The starting design is a 74-residue helical minibinder that lays its first two helices against a DUF1653 domain-containing protein from Clostridiaceae.

Target sequence: MDRTIKPGRYRHFKGNWYVVEGTATHTETEELLVIYSPEDKEKRLFARPLTMFIEAVPDGKENPTGQARRFMHEDEV

Starting binder sequence: SSIEELREQLFELAQKLLSIILKSGKNGKLPKELLDKATDAFQDVMDVIDSDNREELEKAKNQAEKVLKEVAKS

Predicted complex (target, then binder):
Amino acid sequence: MDRTIKPGRYRHFKGNWYVVEGTATHTETEELLVIYSPEDKEKRLFARPLTMFIEAVPDGKENPTGQARRFMHEDEV
Amino acid sequence: SSIEELREQLFELAQKLLSIILKSGKNGKLPKELLDKATDAFQDVMDVIDSDNREELEKAKNQAEKVLKEVAKS
């Protein structure tokens, strides 16, 4: 069950950078949500299910960075 | 609408889509095809929400609105 997310900076496959603040458990569904914010724009907290955060870039999507996963930690970029 | 107004609209649409996805994943009542469309729309919105490209923002908005209408009918 427990899926940890490495803290720090992540690059989205379109090139924007985000900071992962941590995870939250959705109280009604128990879904684990990654909480993150844009690194260099107006700070707003976004929530994305962990499974969607860590998935591969879907086939057919425009992928300017060419990276394999939707978000990649700065150590993997 | 300005780029920033489009981003606010997209954020609101994303919140609605995420609520549907989470609730349907829990109770399984939404047809799989429609759940997949809602998931795709949510991911597309969140993938472009920080873009400065109006065309990308409007495309994601139109997809999200269409899916929300389909969910409301189901």

All structures and outcomes here come from computation, and no binding has been measured.

Helix 1 runs along the target's strands, with binder Phe11 against target Arg44 and Phe46, Leu18 on target Pro49, and Leu22 against target His26 and Glu31. Helix 2 covers target Met52 and sets its own Asp47 among target Arg48, Lys61 and Arg70. Each variant is built on the best design so far and compared with it.

The first variant is D44F+D50N. Binder Asp44 forms a salt bridge with target Lys61, and Asp50 hydrogen-bonds to target Tyr18. Predicted binding is about the same. Asn50 keeps the hydrogen bond while Phe44 only grazes the lysine, so neither charge seems essential.

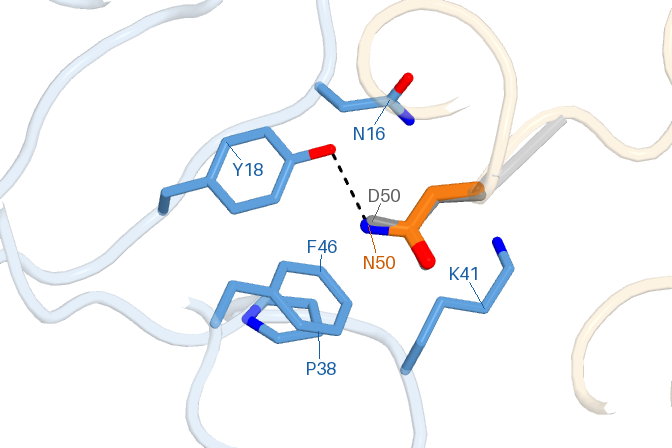
D50N, with the old side chain gray, the new one orange, and target residues including Tyr18, Pro38 and Lys41 blue. Each close-up shows one of several predicted models, with close polar atoms joined by dashes; some don't hold up in repeat predictions, and the text doesn't count them.

E8L+F11I replaces Glu8, which pairs with target Arg44, and Phe11, which lies against that arginine and target Phe46. The variant is predicted to bind about as well. The salt bridge and the Phe46 contact disappear, suggesting some tolerance at this end of the helix.

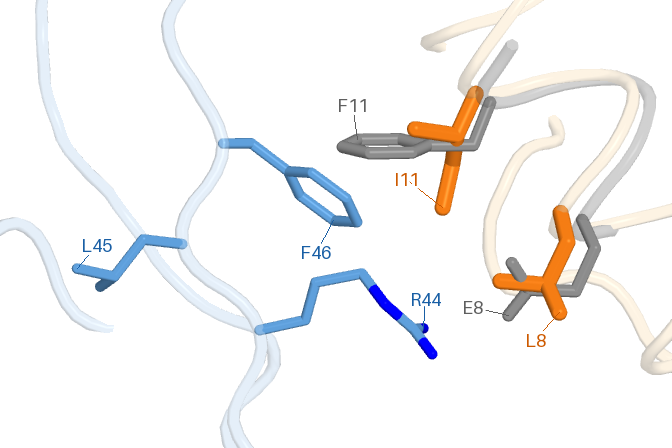
E8L+F11I beside target Arg44, Leu45 and Phe46.

K23Y+G25R changes two helix 1 residues with no lasting target contact. Predicted binding is stronger, and both replacements are carried forward. Tyr23 lies against target His26, Glu28 and Thr29 and hydrogen-bonds to the glutamate, while Arg25 pairs with target Glu31 and hydrogen-bonds to target Thr51. Together they probably extend the interface over an acidic edge suited to hydrogen-bond donors.

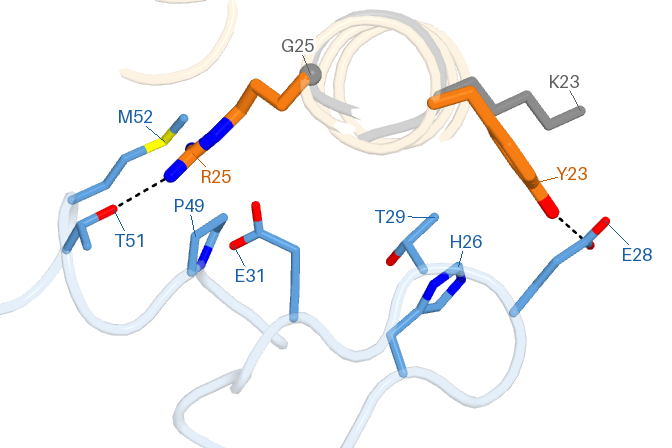
K23Y+G25R with target His26, Glu28, Thr29, Glu31 and Thr51.

L18V+Y23K alters the leucine on target Pro49 and the tyrosine bonded to target Glu28. This variant is predicted to bind worse. Val18 still meets the proline, but Lys23 only skims the tyrosine's site. Either the shorter side chain or the missing ring could be responsible.

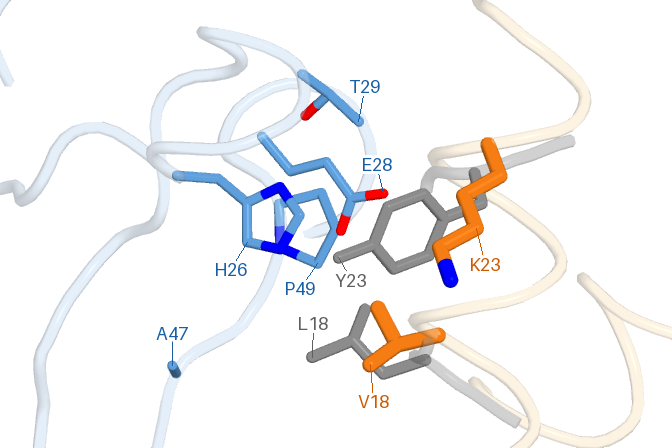
L18V+Y23K near target His26, Glu28, Thr29 and Pro49.

Y23K+T39A replaces the same tyrosine along with Thr39, which rests on target Met52. Predicted binding hardly moves, although both new residues make only marginal contact. Since Lys23 is tolerated here, L18V becomes the likelier cause of the previous loss.

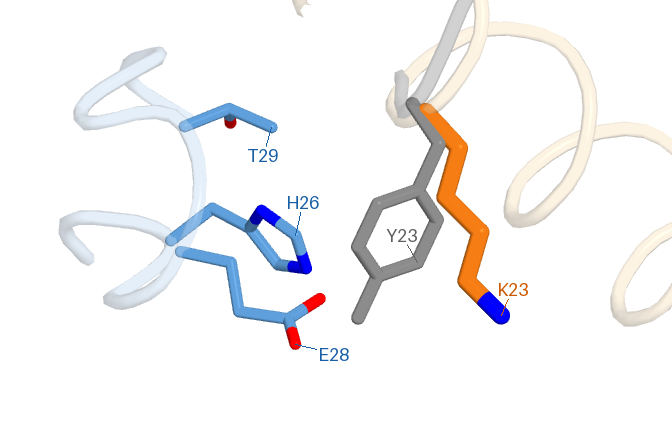
Y23K beside target His26, Glu28 and Thr29.

In R25K+D50E, the outgoing arginine engages target Glu31 and Thr51, and the aspartate target Tyr18 and Lys41. There is no clear change in predicted binding. Lys25 scarcely reaches the glutamate, but Glu50 gains a salt bridge to target Lys41, which may compensate.

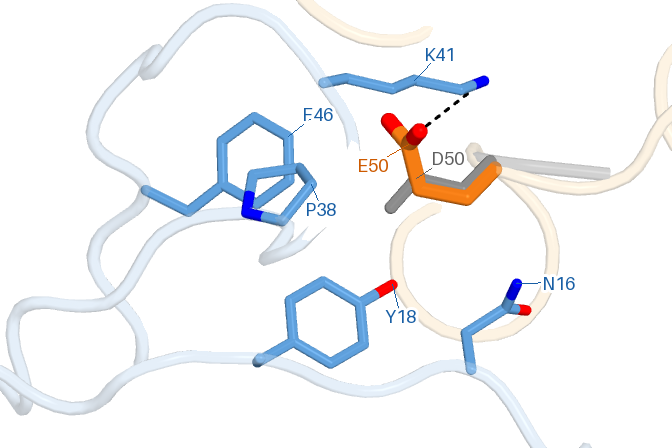
D50E among target Tyr18, Pro38 and Lys41.

E8Q+R25Q neutralizes the partners of target Arg44 and Glu31. Predicted binding stays level. Gln8 hydrogen-bonds to the arginine and Gln25 just brushes the glutamate, so the Arg25 salt bridge looks dispensable, at least with Tyr23 present.

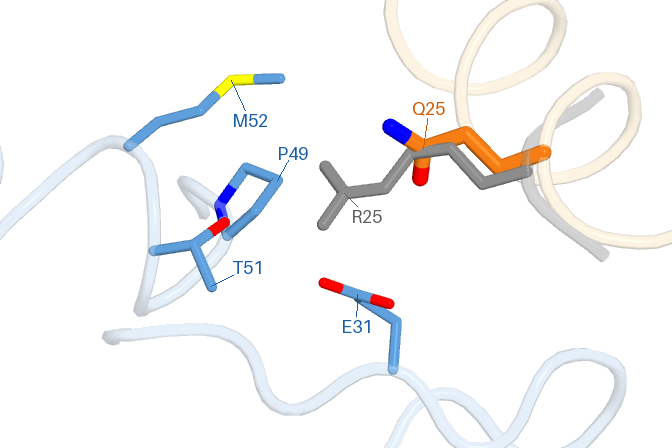
R25Q near target Glu31 and Thr51.

E8V+L22F replaces the partner of target Arg44 and the leucine now nestled against target His26, Glu31 and Leu33. Predicted binding is far weaker. Val8 loses contact, Phe22 shifts toward target Thr29 and Pro49, and binder Tyr23 loses its hold on target His26 and Glu28. The ring probably fits poorly and dislodges its neighbor.

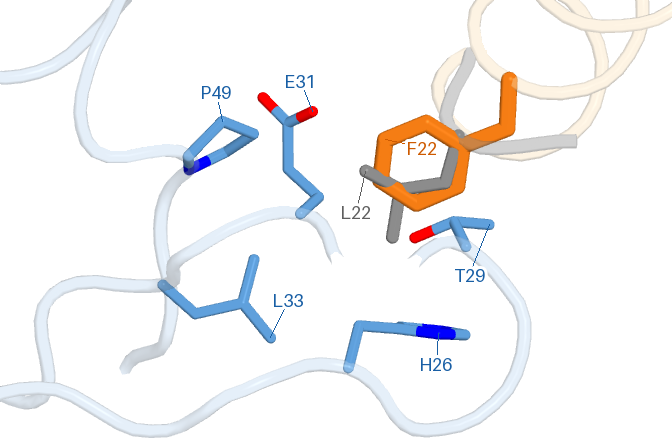
L22F among target His26, Thr29, Glu31, Leu33 and Pro49.

V45G+D50V changes Val45, which has no regular target partner, and Asp50, which bonds to target Tyr18 and Lys41. The variant is predicted to bind better and becomes the best design so far. Val50 sits against target Asn16, Tyr18, Pro38 and Lys41, and binder Val48 now reaches target Lys14. A nonpolar side chain plausibly suits the tyrosine and proline rings, though Gly45 could contribute indirectly.

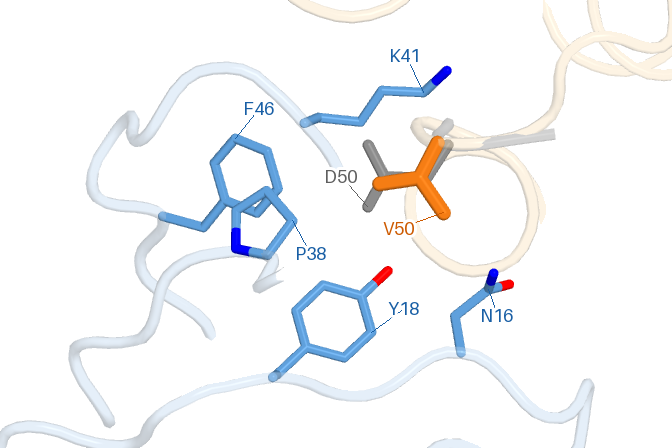
D50V with target Asn16, Tyr18, Pro38 and Lys41.

E8G+Q43F replaces the glutamate at target Arg44 and Gln43, which hydrogen-bonds to target Arg48, Glu55 and the Met52 backbone. Predicted binding is much the same. Phe43 leans on those same residues, perhaps trading hydrogen bonds for buried surface.

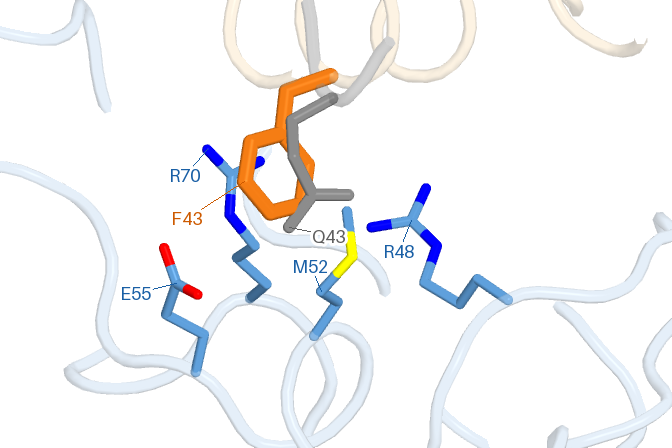
Q43F among target Arg48, Met52, Glu55 and Arg70.

Y23K+Q43L exchanges that glutamine together with the tyrosine at target His26 and Glu28. The result is predicted to bind comparably. Lys23 makes little contact, and Leu43 touches target Met52 and Arg70, suggesting that the glutamine's hydrogen bonds bring little net benefit.

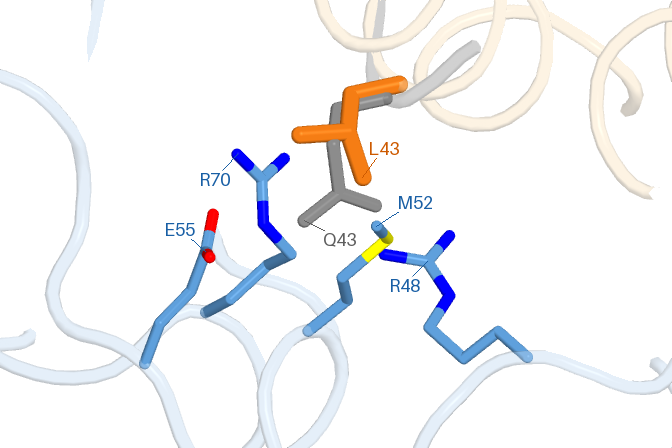
Q43L beside target Met52 and Arg70.

L22Y+D44N alters the leucine against target His26, Glu31 and Leu33 and the aspartate paired with target Lys61. This variant is predicted to bind much worse. Asn44 still hydrogen-bonds to the lysine, and Tyr22 touches more of the target, but binder Tyr23 again loses target His26 and Glu28. The same disruption with both aromatics points to crowding at position 22.

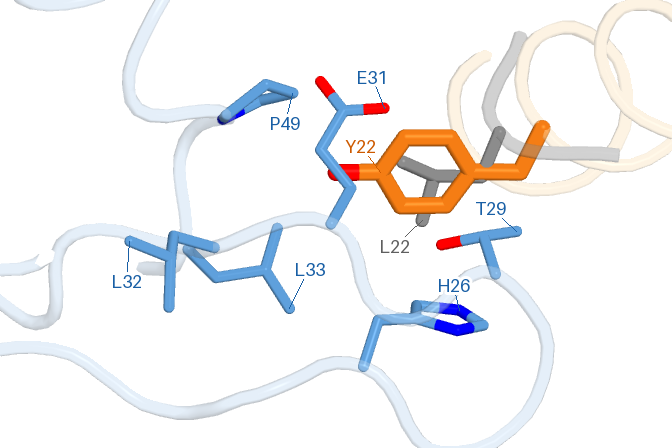
L22Y with target His26, Thr29, Glu31, Leu33 and Pro49.

Y23I+D47S replaces the tyrosine at target Glu28 and Asp47, which bonds to target His12 and pairs with target Arg48, Lys61 and Arg70. Predicted binding holds steady. Ile23 makes only glancing contact, while Ser47 hydrogen-bonds to target His12 and Arg70. A small polar group can apparently stand in for the charge.

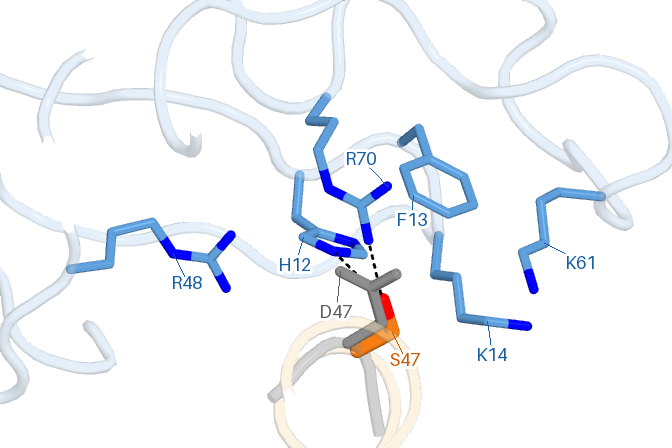
D47S among target His12, Lys14, Arg48, Lys61 and Arg70.

S1M+Q43S changes the first residue, which has no stable target contact, and the glutamine bonded to target Arg48, Met52 and Glu55. Predicted binding is stronger, and both replacements are kept. Met1 finds no partner, Ser43 retains just the bond to target Arg48, and binder Asp47 gains target Lys14 but loses its salt bridge to that arginine. The contacts do not explain the gain.

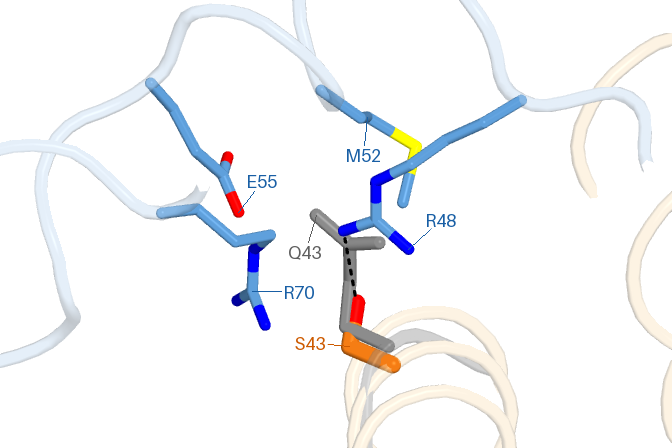
Q43S near target Arg48, Met52, Glu55 and Arg70.

E8Y+I49V replaces the glutamate paired with target Arg44 and the isoleucine on target Phe46. Here predicted binding is weaker. Tyr8 hardly reaches the arginine, while Val49 still meets the phenylalanine. Other variants tolerate losing Glu8, so thinner packing by valine is a plausible cause, though the tyrosine may carry its own cost.

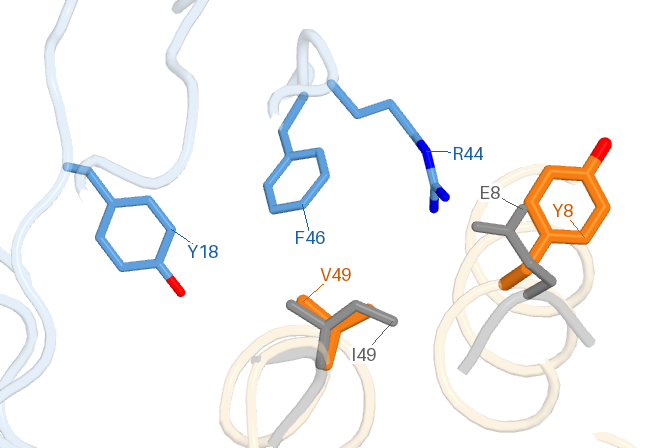
E8Y+I49V with target Tyr18, Arg44 and Phe46.

T39W+S43D changes the threonine on target Met52 and the serine bonded to target Arg48. The variant is predicted to bind worse. Asp43 pairs with target Arg48 and Arg70 but lies near target Glu55, which Trp39 also touches. Charge repulsion, the indole's bulk, or both may outweigh the new salt bridges.

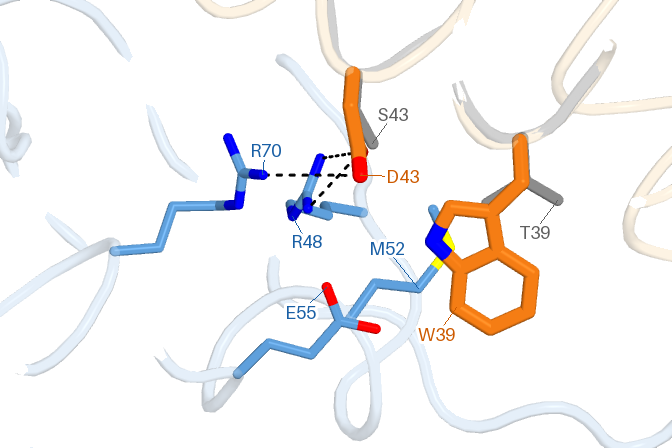
T39W+S43D beside target Arg48, Met52, Glu55 and Arg70.

Y23N+D47W replaces the tyrosine at target Glu28 and the aspartate held by target His12, Lys61 and Arg70. Predicted binding weakens. Asn23 makes scant contact, and Trp47 lies against target His12, Lys14 and Asn16 without the aspartate's polar bonds. Since position 23 tolerates other replacements, a large ring in this polar site is the likelier problem.

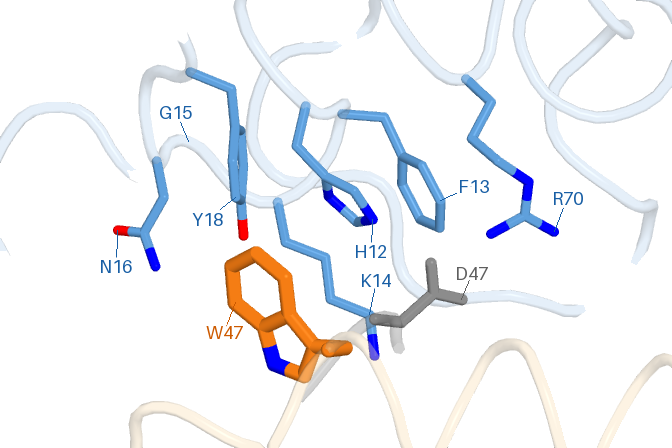
D47W among target His12, Lys14, Asn16 and Arg70.

The best design overall carries S1M+K23Y+G25R+Q43S+V45G+D50V and is predicted to bind far better than the start, with a confidently modelled interface.

Final binder sequence: MSIEELREQLFELAQKLLSIILYSRKNGKLPKELLDKATDAFSDGMDVIVSDNREELEKAKNQAEKVLKEVAKS

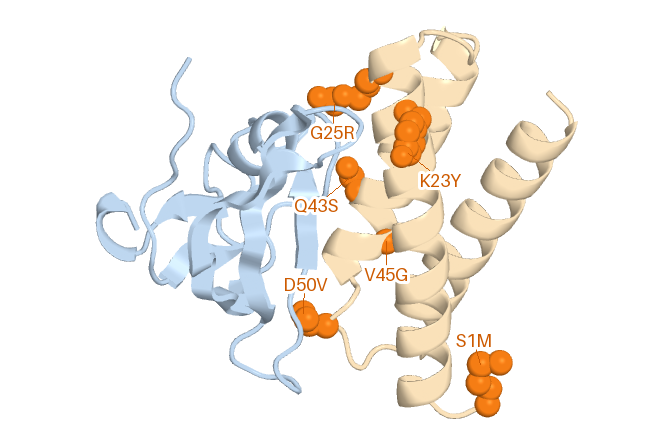
The final complex, with the target pale blue, the binder pale orange, and side chains that differ from the start as orange spheres.

On binder helix 1, the predictions favor leucine at 18 over target Pro49 and leucine at 22 against target His26, Glu31 and Leu33. Tyr23 and Arg25 help as a pair at the target's acidic edge, though each can be replaced while the other remains. Further along, they favor a small polar residue at 47 facing target His12 and Arg70, isoleucine at 49 on target Phe46, valine at 50 against target Tyr18 and Pro38, and serine at 43 by target Arg48. These preferences are inferred from paired replacements, with Val50 arriving alongside Gly45 and Ser43 alongside Met1.

The clearest thing to avoid is an aromatic ring at binder position 22. Tryptophan at 47, Trp39 combined with Asp43, and shortening 18 or 49 to valine also accompany weaker predicted binding. On this surface, fit appears to matter more than added bulk or extra salt bridges.